# Side-chain replacements in a minibinder against a Knr4/Smi1-like protein

The target is a Knr4/Smi1-like domain-containing protein from Planctomycetia.

Target sequence: MSDREDLYRRFVDRFHAGKRSRPAAEAQVETAEAALGVLWPESYRRFALDCGALYTPSLLDLIVERKSGYSDVQQFLTPRQSVTETRRSGLEPAGACLVWATDCMGNLFAFRDLPASPPRLSDAPVWLFDHEENETTVEAASFDAWLARFLDL

Starting binder sequence: DDDEEEVELKVFRPTRKDKPFTKRVKGVELVFSDDGEDVIVEIYSDGDEPTVTVRDDPKNDEFLIVNIKKRRDDDD

Predicted complex (target, then binder):
Amino acid sequence: MSDREDLYRRFVDRFHAGKRSRPAAEAQVETAEAALGVLWPESYRRFALDCGALYTPSLLDLIVERKSGYSDVQQFLTPRQSVTETRRSGLEPAGACLVWATDCMGNLFAFRDLPASPPRLSDAPVWLFDHEENETTVEAASFDAWLARFLDL
Amino acid sequence: DDDEEEVELKVFRPTRKDKPFTKRVKGVELVFSDDGEDVIVEIYSDGDEPTVTVRDDPKNDEFLIVNIKKRRDDDD
């Protein structure tokens, strides 16, 4: 098990709510990649394949309790949901974006500037689109770093 | 062996200053706003009608607890 795969397992074991997460099939990821015209970073692709769509509502309690200042994440999307939400988002739809999660207010987590052809990125910065402020900010330099910070809480 | 799935989420309590925001969960779209007197939750669903309840978070009044019950399906 790679360090990345261990990170994702630990995150899910700690924060996943409910009875089922929904690991994506490779074909579902490939279909979503084709629909959006981008290749997903290997980090998130692996997360989607191994862990998939899930809910993490307990993370908000921890973020508040620890006064961490982090933005929460509450829902990781299926590949189909990611296509729908990316297209709906008002982010540059042809501009190499992928929406893949939302927070307690429905703000969108995304990757930007993804390649359309091989090689895929190993990882990518985590962006947060804030509907209230109509702003996009960088939350973390990579998906792996973004997840790891929650495990330190 | 219940045919319903239940998801419980916390959402930020909207205020009059906030723009309406949307949560999409289990094929249900919830739009949250505040008209100055009440918190408004609009519910939209493409499939089976969900049961949605909204209550105050007893631990932190900045949040609402939203419970969504919907018939189980394999591919939410």

Every structure and every effect on binding described here is a computational prediction, not a measurement.

## The binder's first two strands and acidic tail

The first mutant, F12->T/R24->E/V25->A, greatly underperforms the starting design in silico, so that design remains the template, the best so far. In the template, binder F12 rests on target M105, binder R24 forms a salt bridge with target E85, and binder V25 lies against target Y55. The mutant cannot be placed reliably. Smaller hydrophobic surfaces and a new acid facing E85 are plausible causes.

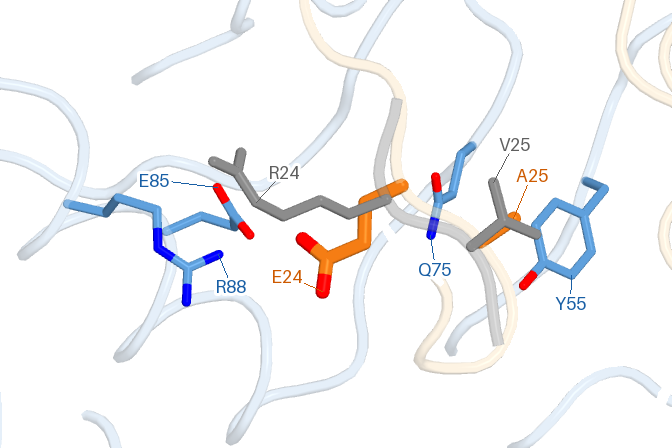
R24->E/V25->A laid onto the template's pose, with old side chains in gray, new ones in orange and target Y55, Q75, E85 and R88 in blue. Each close-up shows one of several predicted models, with close polar atoms joined by dashes; the discussion ignores those that don't recur across predictions.

With K10->P/F21->I/E29->D, predicted affinity falls sharply. Binder K10 normally pairs with target D61 and hydrogen-bonds through its backbone to target Q74, while binder F21 covers target M105 and binder E29 is peripheral. No dependable pose emerges. Proline lacks both the charge and the backbone NH of lysine, which makes it a likely contributor.

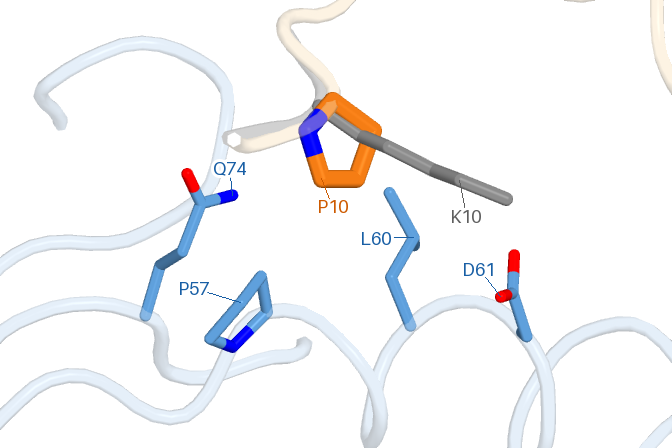
K10->P laid onto the template's pose, beside target P57, L60, D61 and Q74.

K10->M/V25->L/D75->E underperforms by a wide margin in silico. Methionine keeps a long chain and a normal backbone but cannot form the salt bridge to target D61, and leucine may fit differently against target Y55. Binder D75 only grazes the target in the template. The mutant's position is uncertain, so a need for the positive charge is an inference.

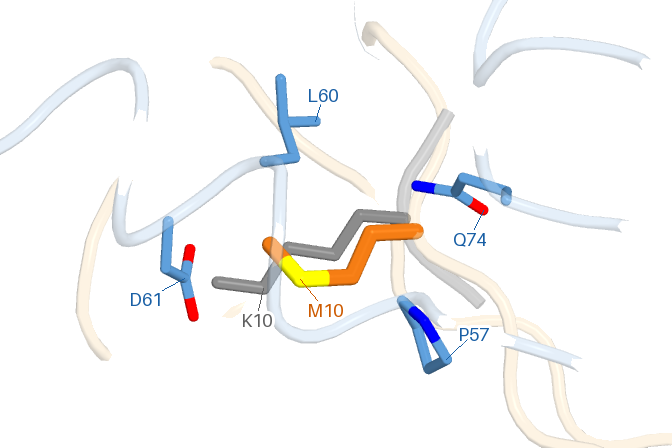
K10->M with target P57, L60, D61 and Q74.

The pair K23->H/D76->E brings a large fall in predicted affinity and leaves the binding mode unresolved. In the template, binder K23 donates a hydrogen bond to the backbone of target D103, whereas binder D76 only brushes target R22. Histidine is shorter and mostly neutral, and may fail to reach that backbone carbonyl.

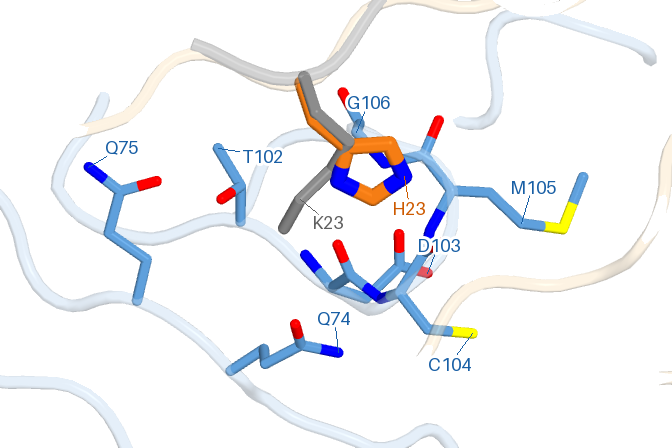
K23->H laid onto the template's pose, among target Q74, Q75, T102, D103, C104, M105 and G106.

F12->P/D75->F/D76->E outperforms the template in silico and takes its place. Binder P12 gives up a backbone hydrogen bond with target C104 but nestles against both C104 and M105, and binder K23 gains contact with C104. In the binder's tail, F75 finds no lasting partner and E76 just reaches target R80. Binder R24 loses its bonds to target Q75 and E85. A closer fit around C104 may offset these losses, but the contacts give no clear explanation.

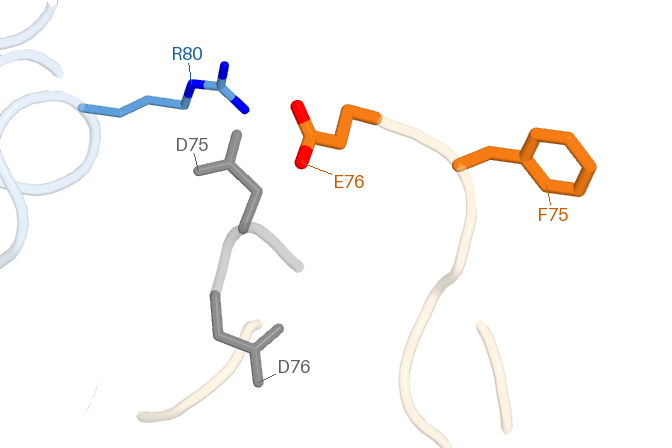
D75->F/D76->E near target R80, with the old binder laid onto the new pose.

Predicted affinity falls steeply when the new template receives V7->I/P12->V/T22->Y. Beforehand, binder V7 touches target Y55, binder P12 sits on target C104 and M105, and binder T22 skims target M105 and G106. All the replacements add bulk, so crowding is possible, but there is no trustworthy pose to confirm it.

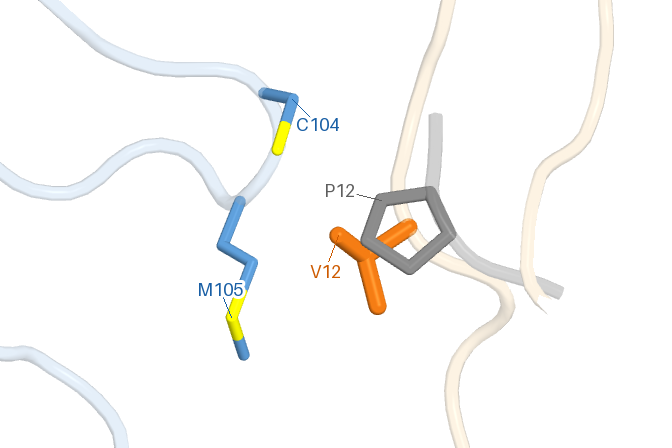
P12->V beside target C104 and M105.

V7->L/K23->M/E76->Y underperforms in silico. Binder L7 still meets target Y55, and binder Y76 loses only a marginal contact. The clearest change is at binder M23, which loses the hydrogen bond to target D103 and the packing against C104 and M105. As with histidine, this suggests that the site favors lysine's terminal amine.

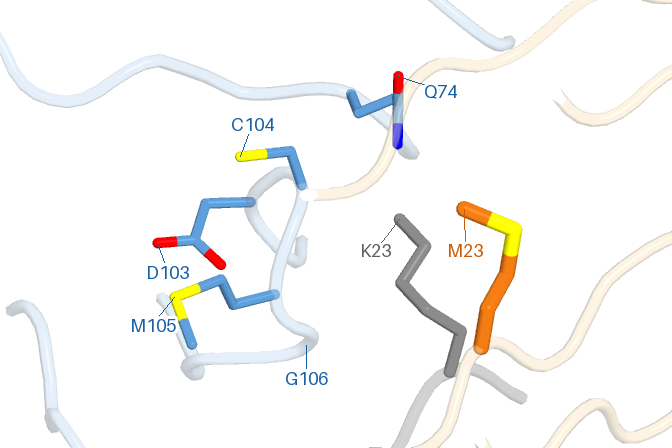
K23->M with target Q74, D103, C104, M105 and G106.

For E8->L/K10->A/K23->R, the fall in predicted affinity is large, and no convincing complex forms. Binder E8 has little contact to lose, but alanine at position 10 cannot pair with target D61. Arginine preserves the charge at position 23, although its broader tip may suit the backbone of target D103 less well. These effects cannot be separated.

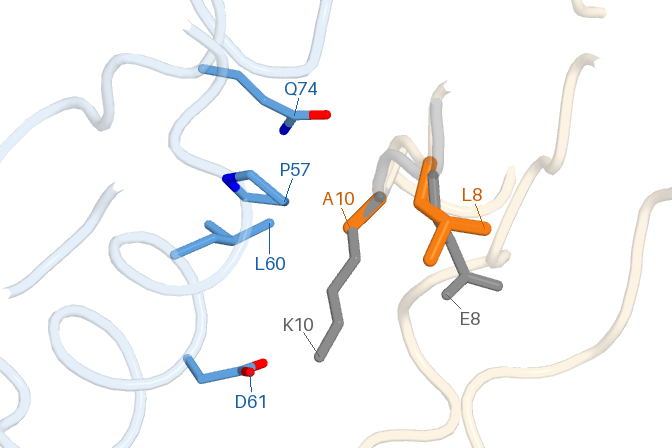
E8->L/K10->A laid onto the template's pose, near target P57, L60, D61 and Q74.

## The target loops at M105 and E132 and the helix at V64

V11->L/P20->W/F21->L underperforms heavily in silico. In the template, binder V11 and P20 lie at the fringes of target C104 and E132, respectively, and binder F21 presses on target M105. Aromatic rings pair well with methionine, so losing the ring may matter, as may exchanging a rigid loop proline for bulky tryptophan. The mutant's pose is too uncertain to tell.

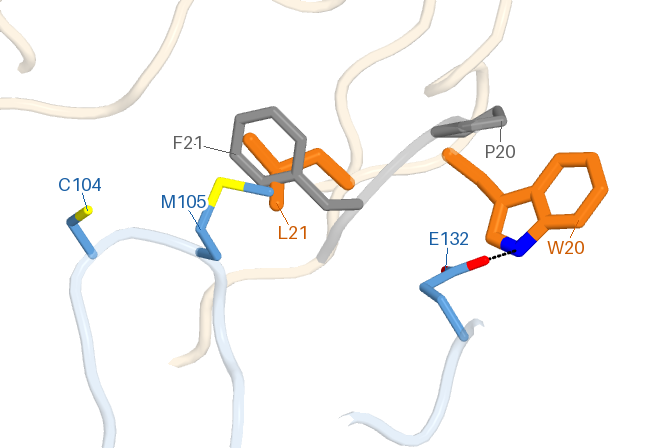
P20->W/F21->L with target C104, M105 and E132.

Predicted affinity rises with D18->T/F63->Y/E76->D, which becomes the template. Binder T18 leans on target E132, where aspartate had no stable contact, plausibly because like charges repel. Binder Y63 keeps the ring's contacts with target L60 and V64, and the restored binder D76 makes a backbone hydrogen bond to target R80. Any of these replacements could contribute.

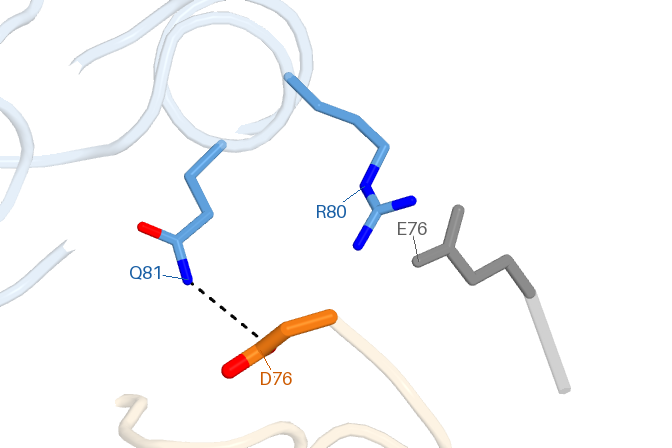
E76->D near target R80 and Q81, with the old binder laid onto the new pose.

The mutant K19->A/D57->P/Y63->F underperforms this template in silico. Binder A19 loses a faint contact with target H131, binder P57 removes a negative charge near target D61, and binder F63 still lies on target L60 and V64. Contacts with target C104 and M105 are even gained elsewhere, so the interface does not account for the result.

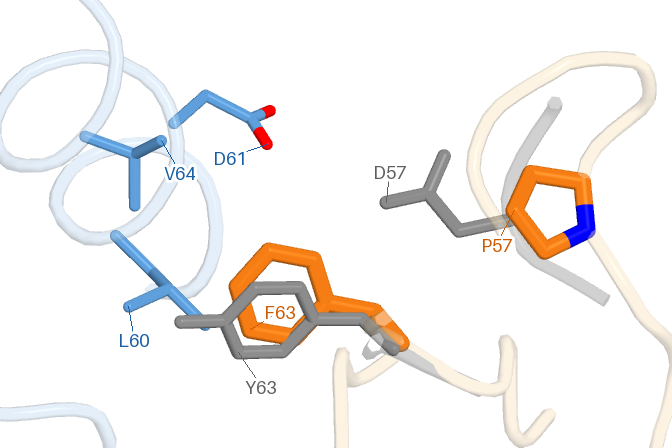
D57->P/Y63->F beside target L60, D61 and V64.

With E8->D/T18->P/K19->Y, predicted affinity falls a long way. Binder P18 no longer engages target E132, while binder positions 8 and 19 stay marginal. Elsewhere, binder Y63 slips off target V64. Proline may reshape the loop and shift the binder, although the visible losses are modest for so large a fall.

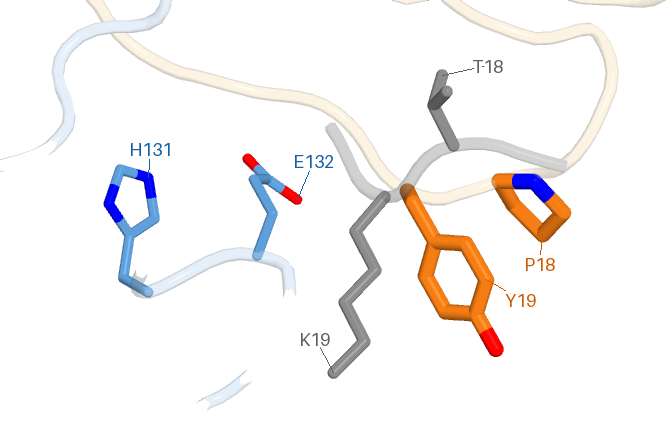
T18->P/K19->Y with target H131 and E132.

N60->F/F75->D outperforms in silico, and both replacements are carried forward. Binder N60 scarcely reaches target V64, whereas F60 spreads across target D61, V64 and E65. A broad ring suits this helix surface, where it can cover the valine and the carbon portions of the neighboring acids. The restored binder D75 also settles against the oppositely charged target R80 and may share the credit.

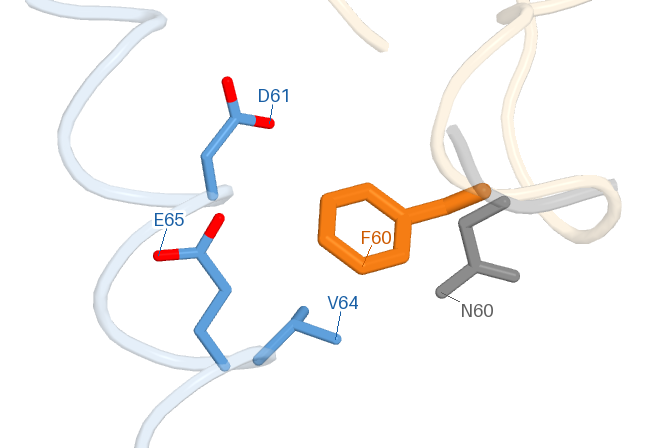
N60->F with target D61, V64 and E65.

Predicted affinity falls for P12->L/K26->L/F60->N. Binder L12 recovers the backbone hydrogen bond with target C104 and stays on M105, while binder L26 only brushes target Y55. Binder K23 trades contacts with target Q74 and C104 for a hydrogen bond to T102. Returning to binder N60 gives up most of that position's contact with the helix, a likely cost.

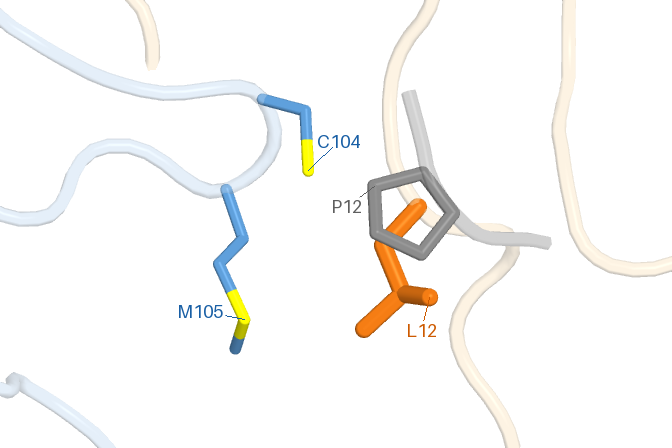
P12->L beside target C104 and M105.

D48->G/F60->N/Y63->L underperforms the template in silico. Binder position 48 has no persistent target contact in either form. Binder N60 again covers little of the helix, and binder L63 retains target L60 but loses V64. Both changes are consistent with a preference for large aromatic side chains around V64.

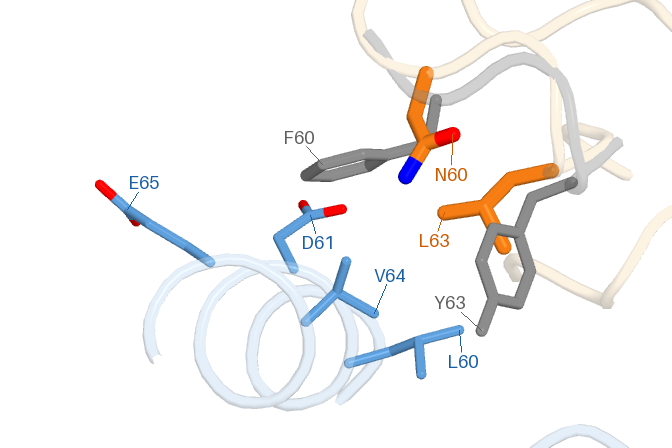
F60->N/Y63->L with target L60, D61, V64 and E65.

## The surface around target Y55 and C104

L9->F/K10->E/T22->N produces a steep fall in predicted affinity, with no reliable placement on the target. In the template, binder L9 fits against target Y55 and Q74, where phenylalanine may be too large, and binder T22 makes little contact. Glutamate at binder position 10 would turn attraction to target D61 into repulsion.

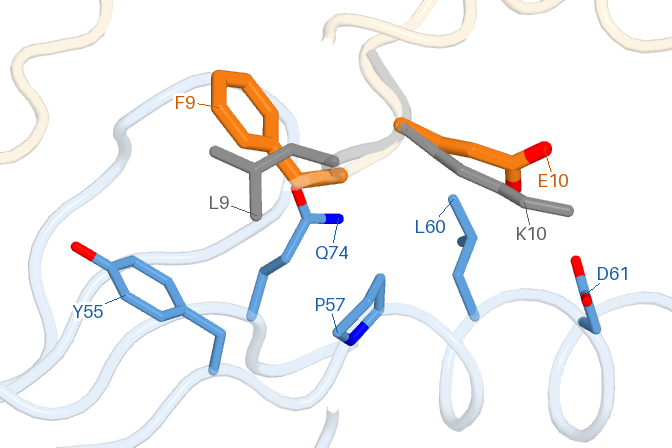
L9->F/K10->E laid onto the template's pose, near target Y55, P57, L60, D61 and Q74.

P12->L/K26->L/K70->G outperforms in silico and becomes the template. Binder L12 again bonds to the backbone of target C104, and binder L26 now lies firmly against the ring of target Y55. Binder position 70 has no regular contact before or after. Binder E5, L9 and P20 gain contacts with target K19, P57 and H131, respectively. The same leucines underperformed alongside F60->N, so the difference lies in keeping F60, adding G70, or both.

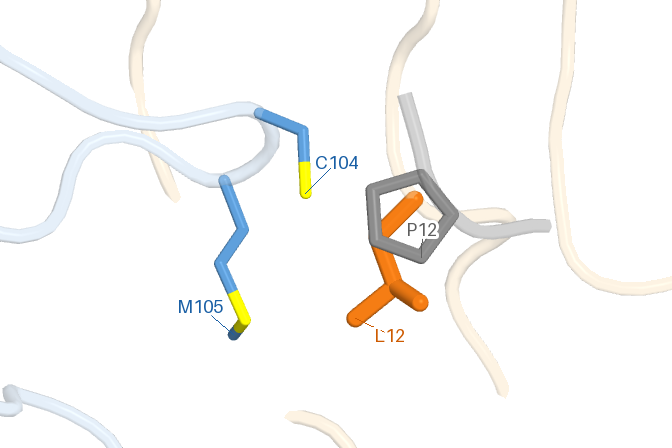
P12->L with target C104 and M105.

With E8->D/L26->D/D75->F, predicted affinity falls sharply, and the template is retained. Binder D26 leaves target Y55, as might be expected when a short acid replaces a hydrophobic side chain. Binder F75 loses the contacts that D75 now makes with target Q28 and T78, while position 8 stays peripheral. The recent gains at binder E5, L9 and P20 also disappear. D75->F was part of an earlier improvement, so position 26 is the stronger suspect, though the context differs.

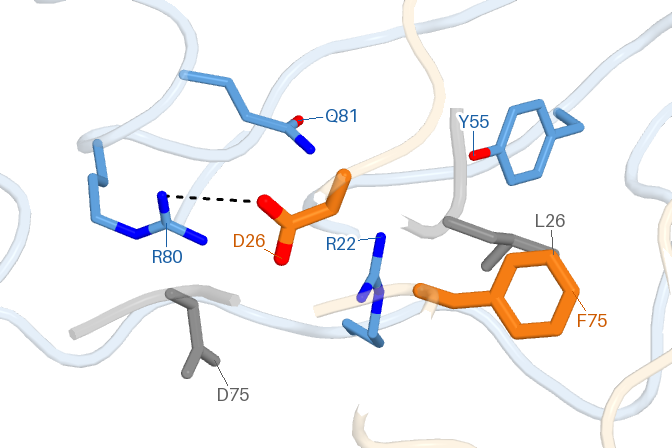
L26->D/D75->F near target R22, Y55, R80 and Q81, with the old binder laid onto the new pose.

## The whole interface

The best design is the template produced by P12->L/K26->L/K70->G. It far outperforms the starting binder in silico, has a confidently predicted interface, and differs from the start by F12->L/D18->T/K26->L/N60->F/F63->Y/K70->G.

Final binder sequence: DDDEEEVELKVLRPTRKTKPFTKRVLGVELVFSDDGEDVIVEIYSDGDEPTVTVRDDPKFDEYLIVNIKGRRDDDD

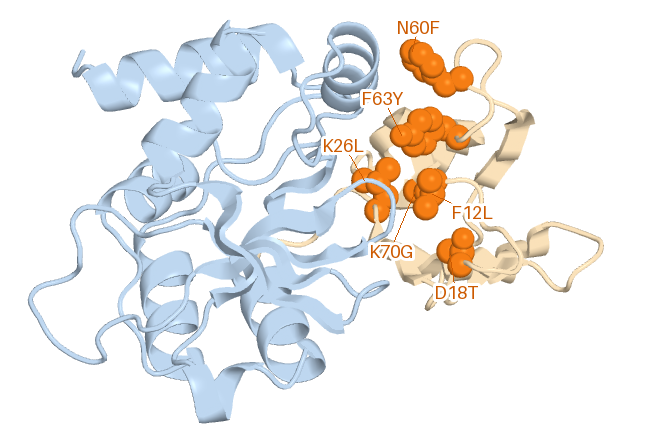
The final complex, with the target in pale blue, the binder in pale orange and side chains that differ from the start as orange spheres.

The predictions favor hydrophobic cover on several target patches. Target Y55 takes aliphatic side chains, supplied by binder V7, L9, V25 and L26. Target M105 takes binder F21 and L12, with proline also accommodated at position 12. The target helix bearing L60 and V64 is best served by aromatic rings, binder F60 and Y63.

Among polar contacts, the predictions favor lysine at binder position 10, facing target D61, and at position 23, reaching the backbone of target D103. Every mutant that replaces either one underperforms in silico. Binder R24 pairs with target E85 in the final model, although one improved mutant lacks that bridge. At the edges, the favored design has neutral T18 and acidic D75.

The changes to avoid, on these predictions, are removing either lysine, shrinking the rings at binder positions 21, 60 and 63, placing proline at 10 or 18, and putting an acid at 26 beside target Y55. Because every mutant combines replacements, each of these preferences remains an inference.